# Fitting a minibinder to a polyketide cyclase

A tyrosine stands out from a helix of the target, a polyketide cyclase from Pseudomonadota, offering both an aromatic face and a hydroxyl group. Leucines, phenylalanines and arginines lie nearby. A 70-residue minibinder meets this surface with an N-terminal loop and two helices.

Target sequence: MQIKASIEIQTEPARVFRLYQDAAHWSDWDPEVVAASLPDGLKLGAKGWLKPKSGPKANIQIVEVTQGMSFSVQTRLPLCRMRFGHSLSASKGSTVATHWVDFKGPLSFLFRYLIGRSIQASLPNTMLGLKRASEARVRAA

Starting binder: DPLNLGLPGLQRMLARGERFKQKIEDRIAALEKEAPGSAALKRNQAILELVEVMIGYVREAIAKAEAAQN

Co-folded model of the target and the binder:
């Protein structure tokens, strides 16, 4: 089972993906992010950190990138890996964005229950932030 | 709702958590004998503390679910 949310955004996938590429400004649209850094950019194997609204600073690594379409970020917990997936698909001149979270490892069943409920509750706010920021850039252009 | 486990689901999660706790306790006992003072021992002791906290939250959820059935 995955924890996920989707939203329709009134712009093309490439414009949405630019927000994903700019980790230093993830906090501008994602209310669950206080700050983030990917010094080497959004590319496979890139390492950085993220300070969430709740909890300590986490080390992150990019574990999947399909340019203009998707990427995934991983962080480690004790005996558990959390993976945050992000995908975009074109839909009649707009974009459907989907974010999801996976938990894997010996303690994943506990972390999924204890942390996953909070993430499920907050994902809609992240999705709204992404939509608003993506659509604001279109209007400015 | 895939994250709404209900009382039976919470009870199964507790049982699974307690079995995992026992495996960690057995690992610690072996490491105390085979590798005292090791980094592996310290890591497993920290994991046990975390698992005990997590099990505590599951037990609290069970108690709330049982109270709601009265």
């Amino acid at each position: 089972m995955q924890i996920k949310a989707s939203i329709e955004i009134q712009t093309e996938p490439a414009r949405v993906f630019r927000l994903y590429q700019d980790a230093a400004h993830w906090s501008d649209w994602d209310p669950e992010v206080v700050a983030a850094s990917l010094p080497d950019g959004l590319k496979l194997g890139a390492k950085g950190w993220l300070k969430p609204k709740s909890g300590p600073k986490a080390n992150i690594q990019i574990v999947e990138v399909t340019q203009g379409m998707s990427f995934s970020v991983q962080t480690r917990l004790p005996l558990c890996r959390m993976r945050f997936g992000h995908s975009l698909s074109a839909s009649k001149g707009s974009t459907v964005a989907t974010h999801w979270v996976d938990f894997k490892g010996p303690l994943s069943f506990l972390f999924r229950y204890l942390i996953g409920r909070s993430i499920q509750a907050s994902l809609p706010n992240t999705m709204l932030g992404l939509k608003r920021a993506s659509e604001a850039r279109v209007r400015a252009a | 709702d895939p994250l709404n486990l209900g009382l039976p689901g919470l009870q199964r999660m507790l049982a699974r958590g307690e079995r995992f706790k026992q495996k960690i306790e057995d690992r610690i006992a072996a490491l105390e004998k085979e590798a005292p003072g090791s980094a592996a021992l310290k890591r497993n002791q920290a994991i046990l503390e975390l698992v005990e906290v997590m099990i505590g939250y599951v037990r609290e959820a069970i108690a709330k679910a049982e109270a709601a059935q009265n």

All structures and outcomes here are computed, reflecting the predicted quality of the interface without any experimental support. Each variant is compared with its parent, the best design so far. Target residues are labelled as such, and all others belong to the binder.

## The two helices and the N-terminal loop

Q: Is the target predicted to be bound less tightly after M54N and Y57I?

A: Yes, less tightly. In helix 2 of the parent, M54 rests against target L110, F111 and L114, and Y57 against target L114. The variant cannot be placed reliably. Putting polar asparagine in that oily patch is a plausible cause, though the two mutations are not separated.

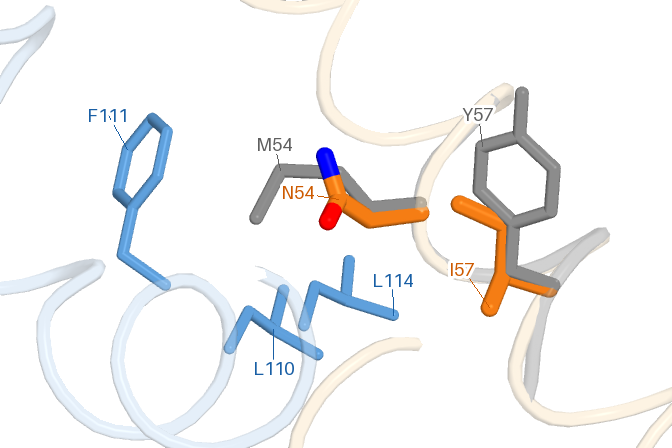
M54N and Y57I, laid onto the parent's pose near target L110, F111 and L114, with old side chains gray, new ones orange and target residues blue. The close-ups each come from a single predicted structure, whose polar contacts are dashed; the text counts only contacts that most of the models share.

Q: I need a binder at least as good as the parent. Does the variant with N4E and G17L clear that bar?

A: No, it is predicted to fall short. N4 in the loop only grazes target R117, as G17 in helix 1 does target F109. No dependable pose emerges for the variant. Leucine may need more room than the glycine site offers, but the new glutamate could also contribute.

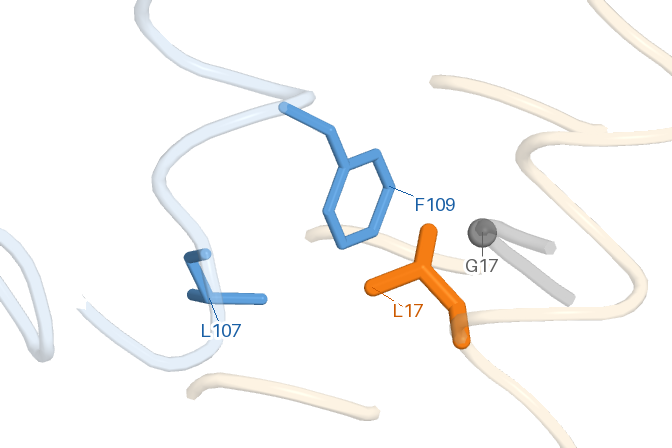
G17L beside target L107 and F109.

Q: Would L3N likely compromise the binder's hold on the target?

A: Yes, the predicted hold weakens. From the loop, L3 nestles among target I3, R112, R117 and Q120 and makes a backbone hydrogen bond to target R117. The variant's placement is uncertain. Asparagine is probably a poor match for the isoleucine and the hydrocarbon stems of those long polar side chains.

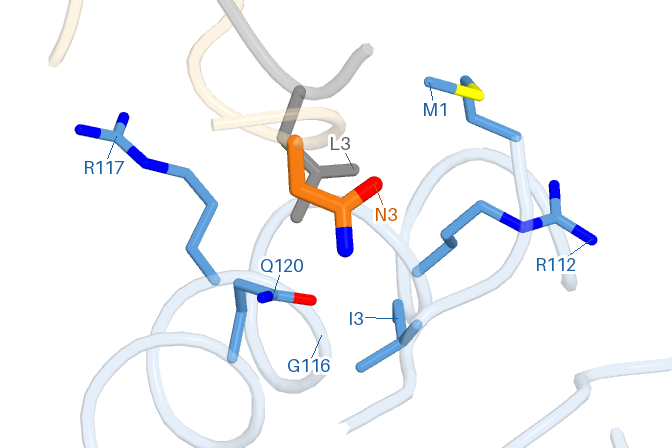
L3N among target I3, R112, R117 and Q120.

Q: Is the I47F variant likely to gain or lose affinity?

A: It is predicted to lose affinity. I47, on helix 2, leans on L79 in a target loop. Phenylalanine keeps the position hydrophobic yet yields no convincing complex, which suggests that its larger, flat ring fits poorly.

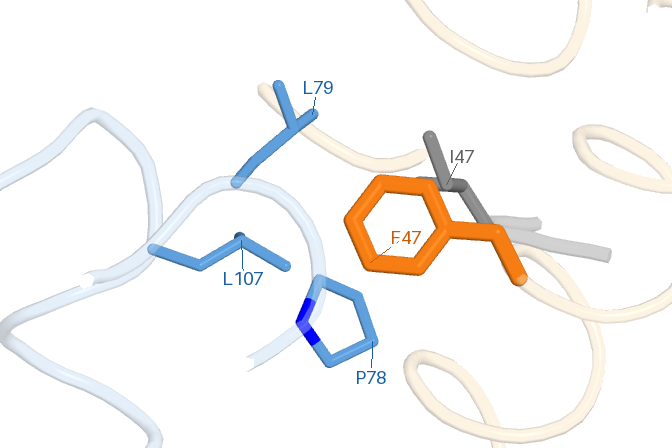
I47F near target P78, L79 and L107.

## The borders of the hydrophobic patch

Q: Should we expect the target to be bound less tightly after Y57E?

A: No, it is predicted to be bound far more tightly. Both tyrosine and glutamate lie against target L114, so the contacts alone do not explain the gain. Perhaps glutamate's carbon stem supplies enough packing while its charge faces water. This variant becomes the parent.

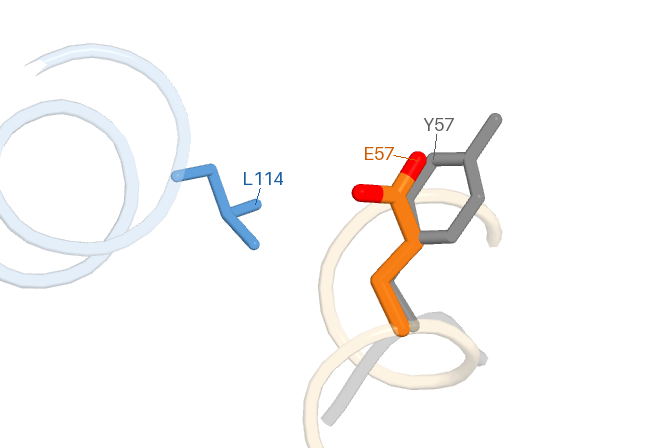
Y57E next to target L114.

Q: Does the variant with R16M and E57N at least match the parent?

A: No, it falls far short in the prediction. The parent sets R16 against target F109 and E57 against target L114, whereas the variant has no trustworthy pose. Each mutation removes a charge beside the hydrophobic patch, and either could be responsible.

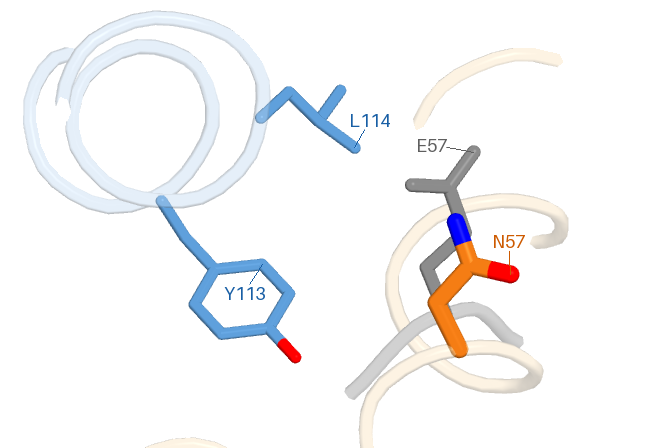
E57N near target Y113 and L114.

Q: Is L50Y likely to loosen the binder's grip?

A: Yes, the modelled grip is much weaker. Tyrosine touches target P78 from helix 2 just as leucine does, so no lost contact accounts for the result. Its bulk or its hydroxyl may be awkward beside this target loop.

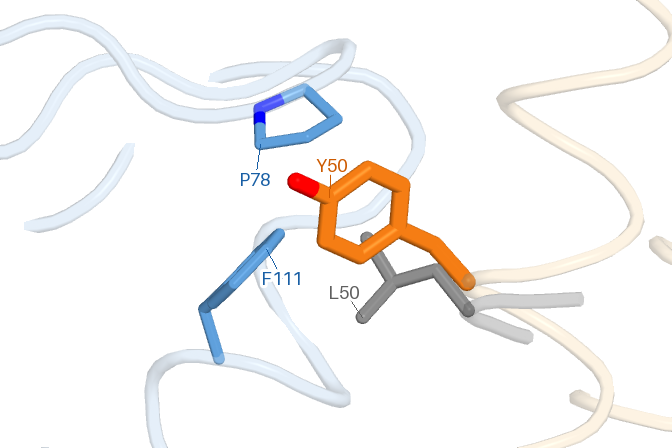
L50Y beside target P78 and F111.

Q: Do L5P and F20E together raise or lower the expected affinity?

A: They raise it. P5 keeps the contact that L5 makes with target Y113 and may stiffen the loop. On helix 1, F20 touches target L79, P106 and L107, while E20 touches target L107 and F109. Elsewhere, P2 shifts from target M1 to target R112, I24 reaches target L79, and V58 regains its starting contact with target Y113. Neither mutation can be credited alone, and both pass into the new parent alongside Y57E.

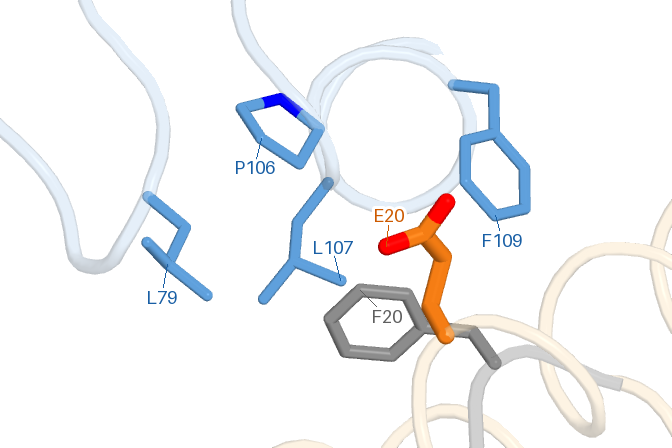
F20E among target L79, P106, L107 and F109.

## Along the target helix

Q: Does the prediction show looser binding after R16V?

A: Yes, far looser. R16 lies against target F109, and with valine there the binder finds no clear position. Arginine's length and charge suit an aromatic ring, whereas valine is short and less favorable in a helix. This also makes R16M a suspect in the earlier pair.

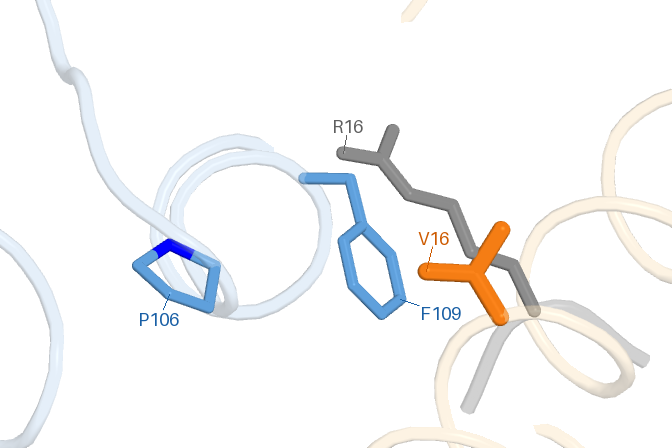
R16V near target P106 and F109.

Q: If the parent sets the bar, does A61D clear it?

A: Yes, it is predicted to roughly match the parent. A61, on helix 2, hardly reaches target Y113, while aspartate forms a hydrogen bond to it. The cost of drawing a charged group away from water may cancel the benefit. The parent keeps A61.

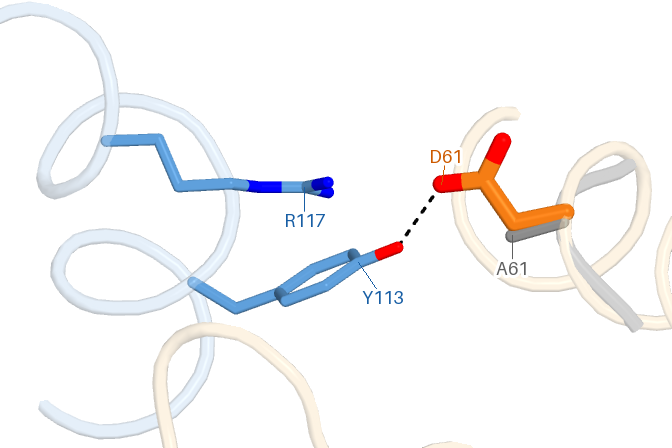
A61D beside target Y113 and R117.

Q: Would G17V be expected to compromise the hold on the target?

A: Yes, severely. Valine packs on target F109 and L110, where glycine only brushes the former. However, L3 loses target Q120, E20 loses target F109, and V51 loses target L107. Added bulk seems to prop the binder away from the surface, which would also fit the variant containing G17L.

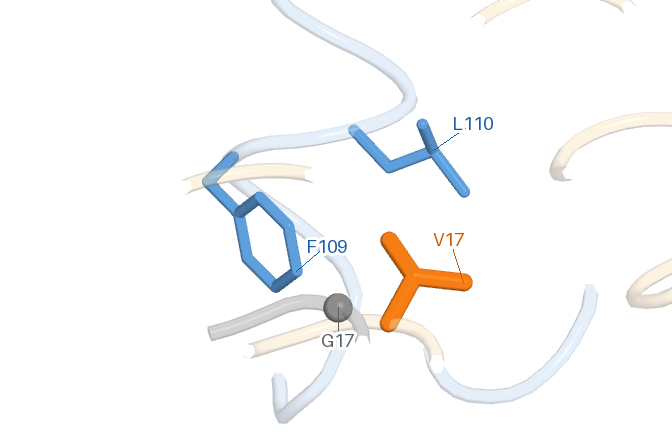
G17V against target F109 and L110.

Q: Is N4Q likely to gain or lose affinity?

A: Likely neither, as the predicted affinity holds. The longer glutamine settles against target R117, which asparagine scarcely meets, but this extra contact apparently adds little. The mutation is not carried forward.

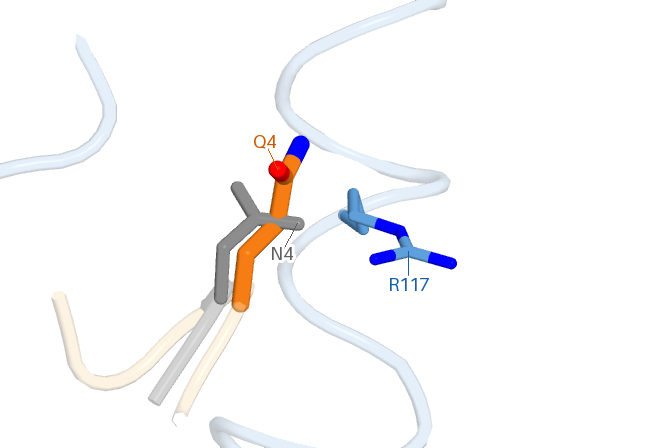
N4Q next to target R117.

Q: Will the modelled binding be less tight after V58E?

A: Yes, much less tight. V58 on helix 2 sits against target Y113. Glutamate meets target L110 instead, and M13 loses its own contact with that leucine. A longer, charged side chain probably disturbs this hydrophobic cluster, even though glutamate is favored next door at position 57.

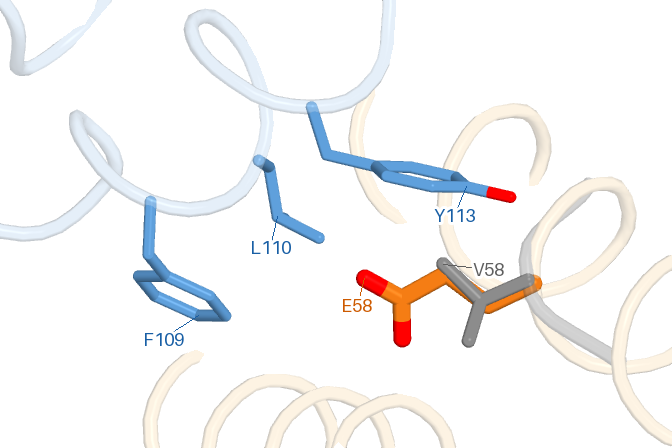
V58E near target F109, L110 and Y113.

Q: I need to do at least as well as the parent. Does M13S manage that?

A: No, it is predicted to fall well short. From helix 1, M13 spans target F109, L110 and Y113, and the serine variant gives no reliable complex. A small polar side chain presumably cannot fill the space that flexible, nonpolar methionine occupies.

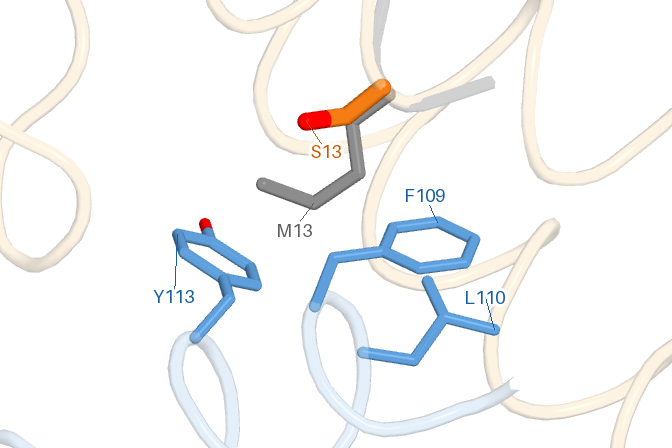
M13S facing target F109, L110 and Y113.

## The N-terminal loop and positions on the helices

Q: Would L3M with V58F likely weaken the binder's hold?

A: Yes, the computed hold is far weaker. M3 retains target I3, G116 and Q120 and the backbone hydrogen bond to target R117, but lacks leucine's packing against target R112 and R117. F58 keeps target Y113 and adds target F109, while M13 loses target L110. A looser loop, crowding by the ring, or both could explain the loss.

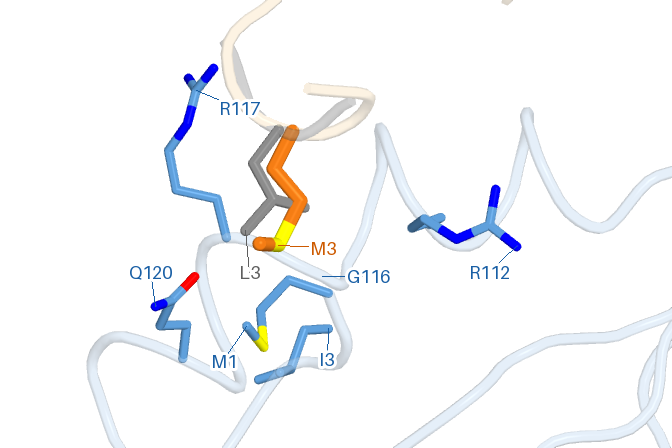
L3M among target I3, R112, G116, R117 and Q120.

Q: Is affinity expected to rise or fall with L3R and R16V?

A: It is expected to fall sharply. The parent's L3 sits between target I3 and the target helix, with R16 on target F109, but the variant cannot be positioned with confidence. Target R112 and R117 might repel an arginine at position 3. R16V is already very damaging alone, however, so the share due to L3R is unknown.

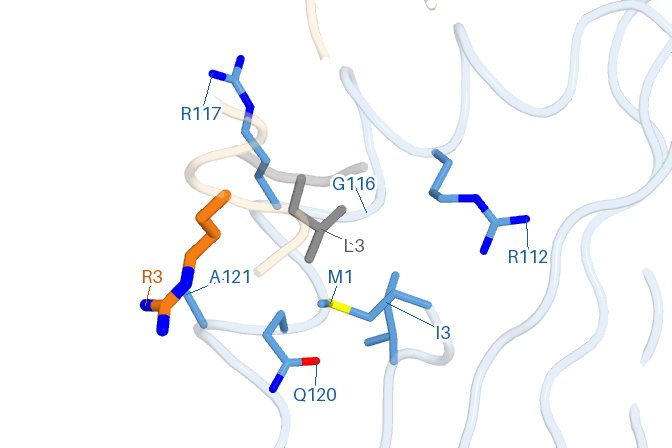
L3R among target I3, R112, R117 and Q120.

Q: Does the variant with Q11K and R59K measure up to the parent?

A: Yes, the two are predicted to be about equal. Neither position 11 on helix 1 nor position 59 on helix 2 makes lasting contact with the target, before or after mutation, which probably explains the tolerance. The parent is retained.

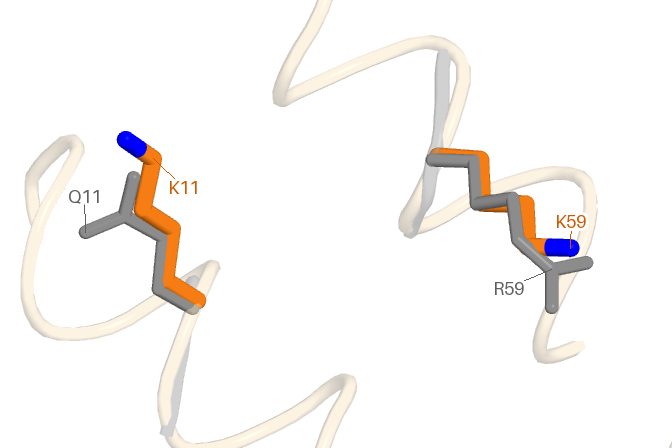
Q11K and R59K, with no target residue close enough to be drawn.

## The whole interface

The best design overall carries L5P, F20E and Y57E. It ranks far above the starting binder, and its interface is predicted with confidence.

Final binder: DPLNPGLPGLQRMLARGEREKQKIEDRIAALEKEAPGSAALKRNQAILELVEVMIGEVREAIAKAEAAQN

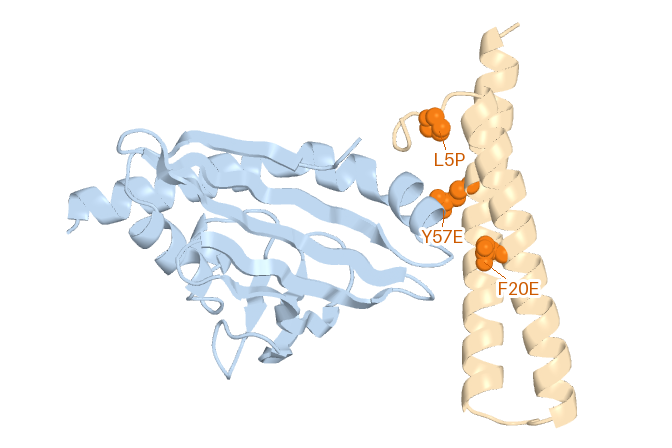
The final complex, with the target pale blue, the binder pale orange, and the side chains from L5P, F20E and Y57E as orange spheres.

The predictions favor a closely fitted hydrophobic center. Flexible M13 and M54 together cover target F109, L110, F111, Y113 and L114, while P5, L10 and compact V58 gather around target Y113. In the loop, leucine is preferred at position 3, where it lies along the target's arginines and makes a backbone hydrogen bond. Aliphatic I24, I47, L50 and V51 meet the target loops at P78, L79 and L107.

Around that center, the predictions favor long, charged side chains that can also pack: arginine at 16 against target F109, glutamate at 57 against target L114 and, at least together with P5, glutamate at 20.

They argue against bulk in place of G17, aromatic rings at 47 or 50, small polar residues at 3 or 13 (and possibly 54), valine at 16 and glutamate at 58. Extra contacts from positions 4 and 61 bring no clear predicted gain, so preserving the central fit takes priority over adding contacts at its edge.